Researcher: The surface this nanobody covers on bacterial acylphosphatase is mostly one helix, with hydrophobic side chains flanked by charged ones, plus neighbouring loops and a strand.

The target sequence is MVRFYFRFTGRVQGVGFRFFVAMNAERCHLTGWVKNMSDGSVTAEVQGTRVEIEKFLNLIQTGNRFVRVDEIEKEERPYEENEKRFHVRY

The starting nanobody is QLQLVESGGGLVQAGGSMRLSCAASGTITDYAVGWHRQAPGKQRELVARIYGGVVEWDDSVKGRFTISRDNTKNTVYLQMNSLKVEDTAVYYCAADSDPGRAAGSYDYAYWGQGTQVTVSS

Computed backbone of the complex, before any changes:
């Protein structure tokens, strides 16, 4: 079980990206959060197995017809044992 | 082929409450389900949507509306409190299992027929 911080840049706000991230995270059995940032980026922390996180990232990088992910910054974070769900932060 | 039927609409006074139901013809566990509304002369807009335990709201209804789902009944609910005249619209239920289409909010594969909500002053 590992935890990562991500920062997504590109066409990622105003296009349903937070909900897109949340759906994919739930399907990959990840817990964590996703948030819009004032600089136009979207940030998230996700935790689960390395395999599930890799699957999640592949799905996010593929994008969809409304979302374009140009860059992803990644940083490992401490695992949160009591986190049981994924949610959208405001 | 999923069918969606909305119910619960009608006439209510401003400040009142109303609960809408969206009954699906099959299992909705893996579907994103959204409530959208269209007022006269306006474009249809997302009100609220749910996938699993994840909920997203339009700013205009945050704090007043609650969305929930009952997978055993294949039904999604929209509880509307503190209703305003500007909430008057036809409310549509929509569903899609594809994250990309669901994210777009207007490109859902399945739509209900709509239910009218009228808020009078």
């Amino acid at each position: 079980m590992v935890r990562f911080y991500f920062r997504f840049t590109g066409r990622v706000q105003g296009v349903g990206f937070r909900f897109f991230v949340a759906m994919n995270a739930e399907r990959c059995h990840l817990t964590g959060w996703v948030k819009n940032m004032s600089d136009g980026s979207v940030t998230a922390e996700v935790q689960g197995t390395r395999v599930e996180i890799e699957k999640f990232l592949n799905l996010i990088q593929t994008g969809n017809r409304f979302v374009r992910v140009d860059e992803i910054e990644k940083e490992e974070r401490p695992y949160e044992e009591n986190e049981k769900r994924f949610h959208v932060r405001y | 082929q999923l069918q969606l039927v909305e119910s619960g609409g009608g006439l209510v006074q401003a400040g009142g409450s109303m609960r809408l139901s969206c009954a699906a013809s099959g299992t909705i566990t893996d579907y994103a389900v959204g409530w959208h509304r269209q007022a006269p002369g306006k474009q249809r807009e997302l009100v609220a949507r749910i996938y699993g335990g994840v909920v997203e709201w339009d700013d205009s209804v945050k704090g007043r509306f609650t969305i929930s789902r009952d997978n055993t009944k294949n039904t999604v609910y929209l509880q509307m409190n503190s209703l305003k005249v500007e909430d008057t619209a036809v409310y549509y239920c929509a569903a899609d299992s594809d994250p990309g289409r669901a994210a777009g909010s207007y490109d859902y594969a399945y739509w209900g027929q709509g239910t009218q909500v009228t808020v009078s002053s």

Numbering runs sequentially along each chain, not by an antibody scheme. What evidence is there for each variant?

Modeller: All structures and binding effects here are computed, and none is measured by experiment. Each trial changes the nanobody and is compared with the current lead, the best design so far.

Researcher: What does Ala32Val do in CDR1?

Modeller: Predicted binding is stronger, and this becomes the current lead. Valine rests against target Phe19 and Met23, as alanine does, and probably fills the space better. Binder Gly53 gains a backbone hydrogen bond to target Glu26, and binder Glu56 packs against target Arg18, although hydrogen bonds to target Arg27 disappear.

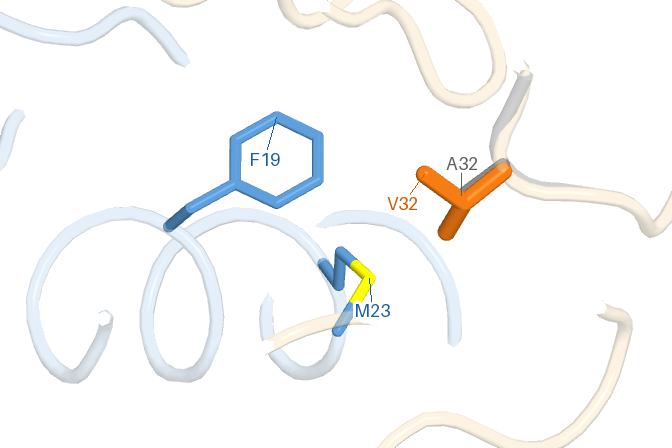
Ala32Val beside Phe19 and Met23, with the old side chain gray, the new one orange and target residues blue. In every panel, a dashed line is a polar contact in that particular model; the text follows the consensus of the predictions, so the two can differ.

Researcher: And Ile50Tyr in CDR2 with Gly104Pro in CDR3?

Modeller: The predicted effect is strongly negative, so neither is kept. Position 50 still only grazes target Phe19. Proline settles against target Asn64 and Phe66, but binder Val32 loses target Met23 and binder Val54 loses target Phe19. Either change could be responsible.

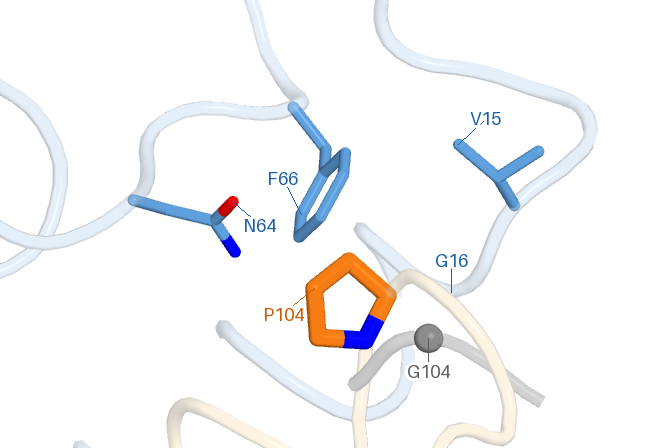
Gly104Pro with target Val15, Gly16, Asn64 and Phe66.

Researcher: What about Ala102Gly in CDR3?

Modeller: It is predicted to weaken binding greatly, and alanine stays. Neither residue touches the target consistently, yet binder Glu56 loses its salt bridge to target Arg18, and binder Trp57 its backbone hydrogen bond to target Tyr90. Glycine may loosen the loop and shift the binder.

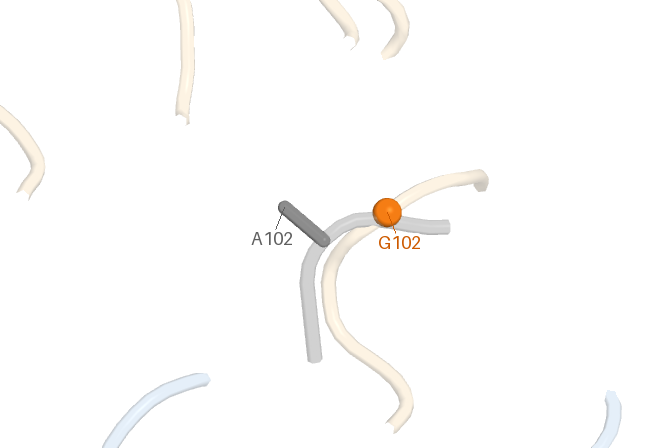
Ala102Gly, with no target residue near enough to draw.

Researcher: How do Ile50Val and Val55Tyr fare in CDR2?

Modeller: Predicted binding is weaker, so both are dropped. Before and after, both positions merely brush target Phe19, and position 55 also brushes target Val88. The contacts do not explain the loss.

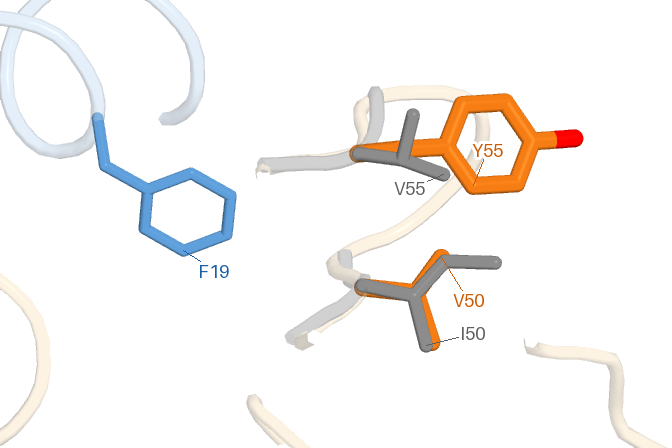
Ile50Val and Val55Tyr with target Phe19.

Researcher: What happens with Val54His in the same loop?

Modeller: Predicted binding is far weaker, and valine remains. It lies against target Phe19, Ala22 and Glu26, whereas the histidine variant cannot be placed reliably. A larger, more polar ring may fit poorly against this part of the helix.

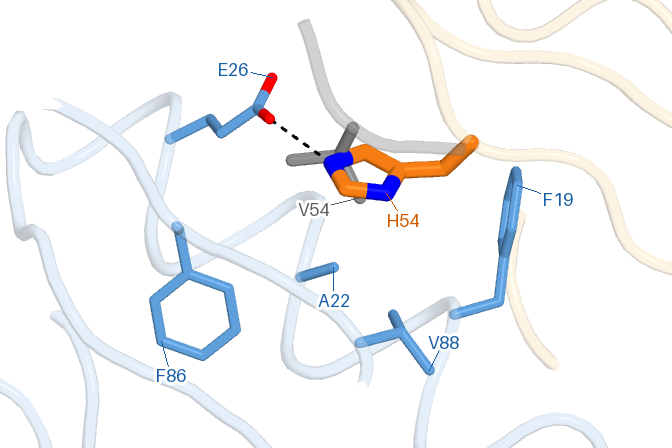
Val54His with target Phe19, Ala22, Glu26, Phe86 and Val88.

Researcher: And Gly104Phe in CDR3?

Modeller: The predicted effect is positive, and Phe104 joins Val32 in the current lead. Glycine hardly reaches target Phe66, while phenylalanine contacts target Val15, Gly16, Phe17, Phe20, Asn64, Phe66 and Val67. The ring probably buries a largely hydrophobic patch where the helix meets the loops. Binder Val54 also picks up target Phe86.

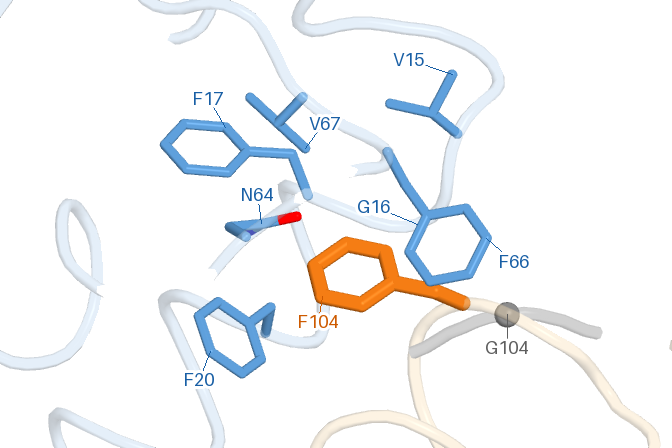
Gly104Phe with target Val15, Gly16, Phe17, Phe20, Asn64, Phe66 and Val67.

Researcher: What comes of Tyr51Leu with Val55Ile in CDR2?

Modeller: Together they are predicted to weaken binding sharply, and neither is retained. Tyrosine spans target Phe19, Met23, Glu26 and Arg27, but leucine holds only Met23. Position 55 remains peripheral. Losing the broad ring is a plausible cause, though this trial does not isolate it.

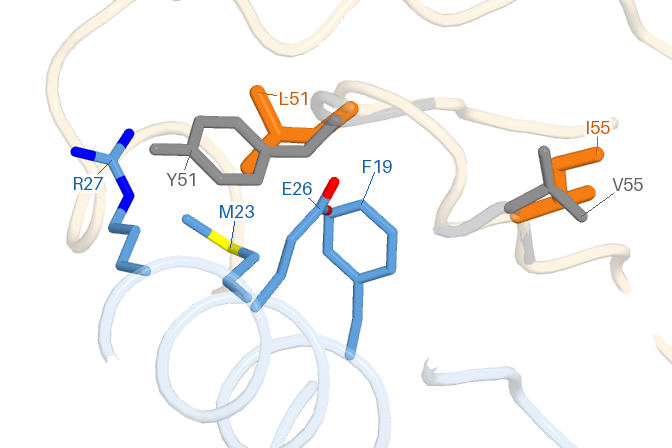
Tyr51Leu and Val55Ile with target Phe19, Met23, Glu26 and Arg27.

Researcher: How about Val32Trp in CDR1 with Arg49Trp in CDR2?

Modeller: The predicted effect is strongly negative, so the current lead stands. Both original residues lean on target Phe19, and valine also meets target Met23. The variant has no dependable modelled arrangement, so crowding by the bulky tryptophans is only an inference.

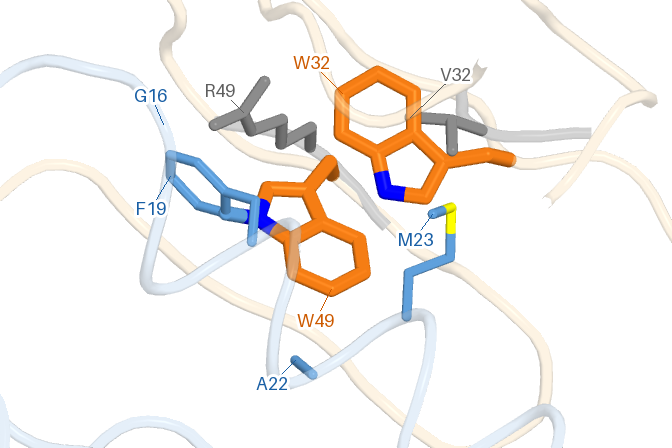
Val32Trp and Arg49Trp with target Gly16, Phe19, Ala22 and Met23.

Researcher: What does Pro99Leu do in CDR3?

Modeller: Predicted binding is essentially unchanged, and the current lead keeps proline. Leucine preserves the contact with target Met23 and adds target Arg27. Binder Val54 gains target Met23 while binder Val32 loses target Phe19, so gains and losses may cancel.

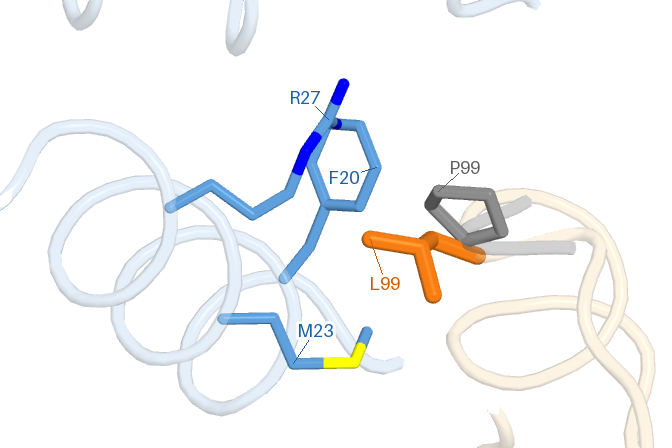
Pro99Leu with target Phe20, Met23 and Arg27.

Researcher: And Ala103Glu, further along that loop?

Modeller: Predicted binding is much weaker, so alanine is retained. Its methyl group sits against target Phe20, while the glutamate variant's placement is uncertain. A longer, charged side chain is probably hard to accommodate against that aromatic surface.

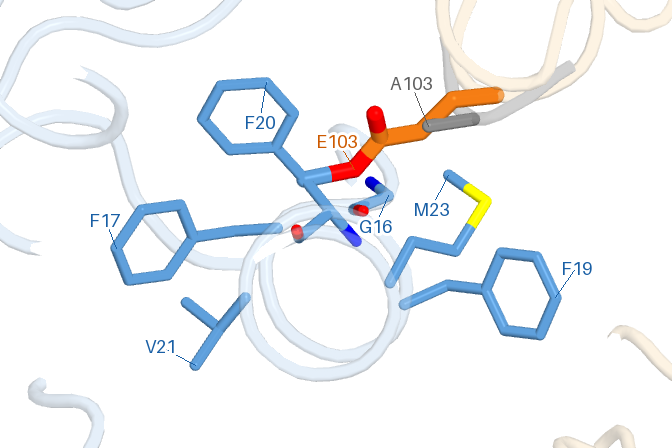
Ala103Glu with target Gly16, Phe17, Phe19, Phe20, Val21 and Met23.

Researcher: What about Pro99Leu with Gly100Glu in CDR3?

Modeller: The pair is predicted to strengthen binding, and both enter the current lead. Leucine again reaches target Met23 and Arg27. Glutamate lies against target Phe20 and Thr62, where glycine has no lasting contact. Since Pro99Leu alone is neutral, Gly100Glu appears to supply the gain, alone or in cooperation with leucine, perhaps through packing of its carbon chain.

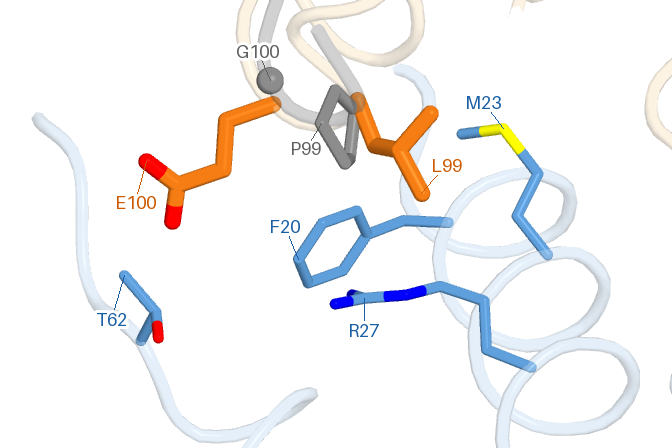
Pro99Leu and Gly100Glu with target Phe20, Met23, Arg27 and Thr62.

Researcher: How do Val54Met in CDR2 and Ala103Ser in CDR3 compare?

Modeller: Their predicted effect is large and negative, and both are discarded. Methionine keeps target Phe19, Ala22 and Met23 but gives up Glu26 and Phe86. Serine still touches target Phe20, though binder Glu100 no longer does. The altered shape at 54, the added polarity at 103, or both may matter.

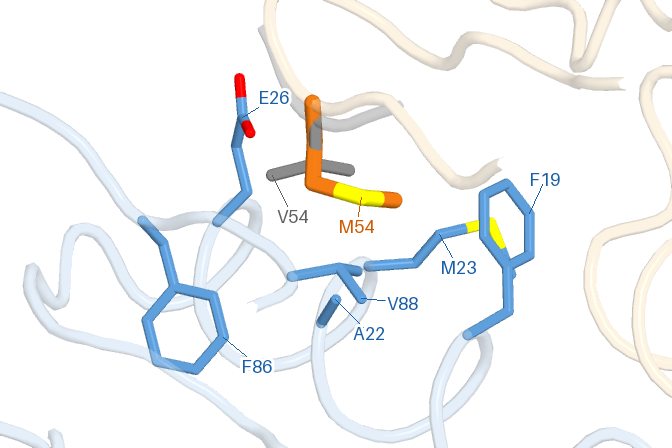
Val54Met with target Phe19, Ala22, Met23, Glu26, Phe86 and Val88.

Researcher: What follows from Tyr51Lys in CDR2?

Modeller: It is predicted to weaken binding, so tyrosine stays. Its ring covers target Met23, Glu26 and Arg27, whereas lysine keeps only Met23 and forms no salt bridge with Glu26. As with leucine, an aliphatic chain seems a poor substitute for the flat ring.

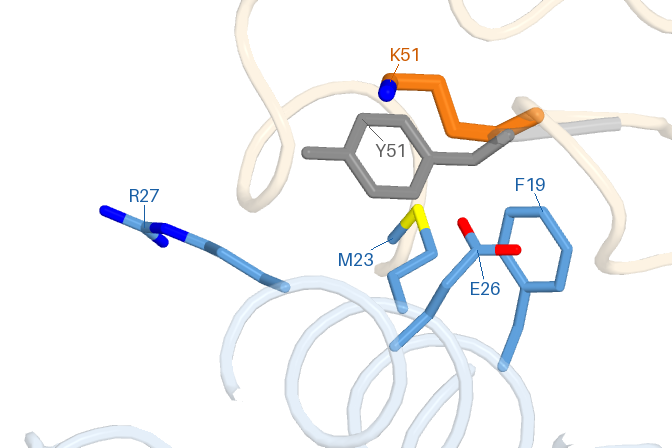
Tyr51Lys with target Phe19, Met23, Glu26 and Arg27.

Researcher: And Tyr51Phe with Glu56Asp, both in CDR2?

Modeller: Predicted binding is far weaker, and neither carries forward. Phenylalanine, lacking the hydroxyl, loses target Arg27. The shorter aspartate keeps the salt bridge to target Arg18 and adds a hydrogen bond to target Tyr90, but no longer packs against Arg18. Reach may matter at either position, even with such conservative changes.

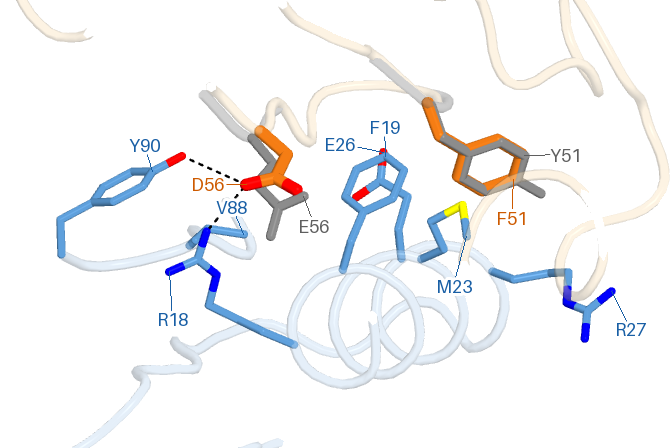
Tyr51Phe and Glu56Asp with target Arg18, Phe19, Met23, Glu26, Arg27, Val88 and Tyr90.

Researcher: What does Ile50Tyr do by itself?

Modeller: The predicted effect is negative, so isoleucine remains. Either residue only skims target Phe19, and binder Phe104 loses target Phe17. The local contacts offer no explanation, though the larger ring might disturb the nanobody's own packing.

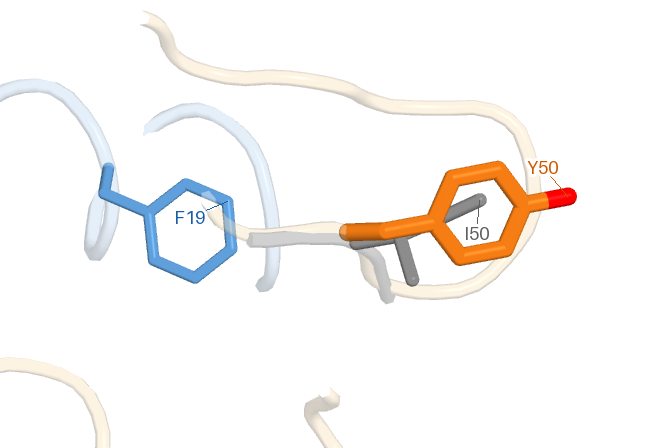
Ile50Tyr with target Phe19.

Researcher: How about Glu56Met in CDR2 with Phe104Ser in CDR3?

Modeller: They are predicted to weaken binding greatly, leaving the current lead in place. Methionine touches target Arg18, Phe19 and Tyr90 but cannot form the salt bridge. Serine trades the ring's broad packing for contact with target Phe66 and hydrogen bonds to target Asn64 and the Val15 backbone. Binder Glu100 shifts from target Phe20 toward Asn64 and Arg65. The new contacts apparently cannot repay the combined losses.

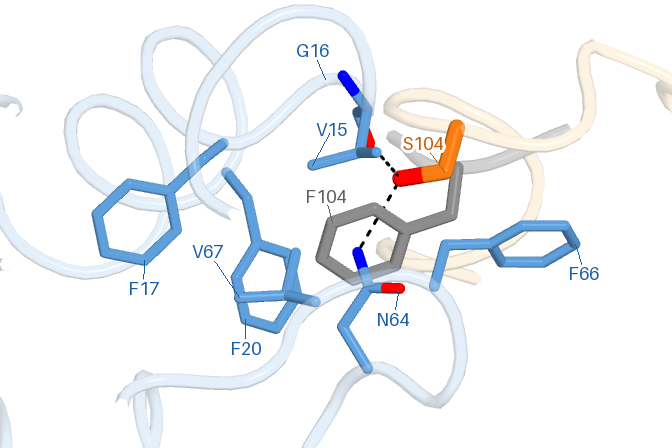
Phe104Ser with target Val15, Gly16, Phe17, Phe20, Asn64, Phe66 and Val67.

Researcher: And Glu56Tyr in CDR2 with Glu100Asn in CDR3?

Modeller: Predicted binding is much weaker, so both glutamates stay. Tyrosine lies against target Phe19 and Tyr90 but abandons Arg18. Asparagine gives up packing against target Phe20 and Thr62, only grazing Phe20, Gly63 and Asn64. Each change removes a negative charge, and their effects cannot be separated.

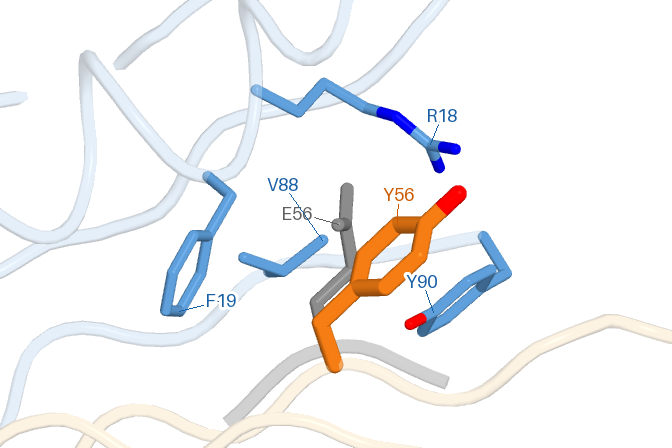
Glu56Tyr with target Arg18, Phe19, Val88 and Tyr90.

Researcher: Which design ranks highest overall?

Modeller: The one carrying Ala32Val, Pro99Leu, Gly100Glu and Gly104Phe, whose predicted binding is far stronger than the start's and whose interface is modelled with confidence.

Its sequence is QLQLVESGGGLVQAGGSMRLSCAASGTITDYVVGWHRQAPGKQRELVARIYGGVVEWDDSVKGRFTISRDNTKNTVYLQMNSLKVEDTAVYYCAADSDLERAAFSYDYAYWGQGTQVTVSS

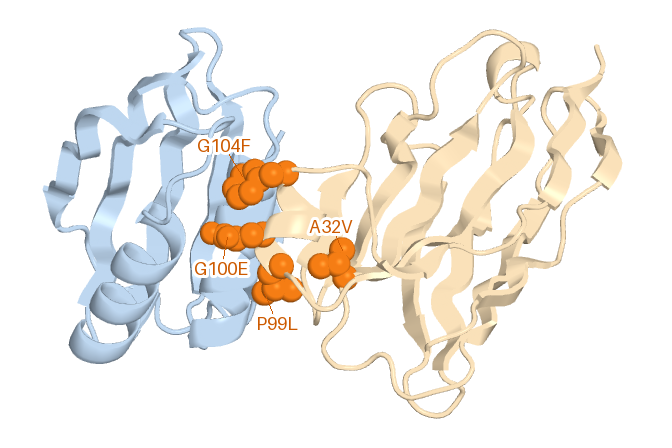
The whole final complex, with the target pale blue, the binder pale orange and side chains that differ from the start as orange spheres.

Researcher: What does this target want from a binder?

Modeller: The predictions favor close hydrophobic cover of target Phe19, Phe20 and Met23. On the binder, that means compact valines at 32 and 54, a small alanine at 103, and phenylalanine at 104 reaching between the helix and loops. They also favor binder Tyr51 lying across target Met23, Glu26 and Arg27, and binder Glu100, alongside Leu99, reaching target Phe20 and Thr62. Binder Glu56 seems worth keeping for its salt bridge and packing with target Arg18, although it is only ever changed alongside another position.

The predictions disfavor histidine at binder position 54, glutamate at 103, glycine at 102, loss of the ring at 51, and paired tryptophans at 32 and 49. Tyrosine at 50 is also best avoided, even though that position hardly meets the target.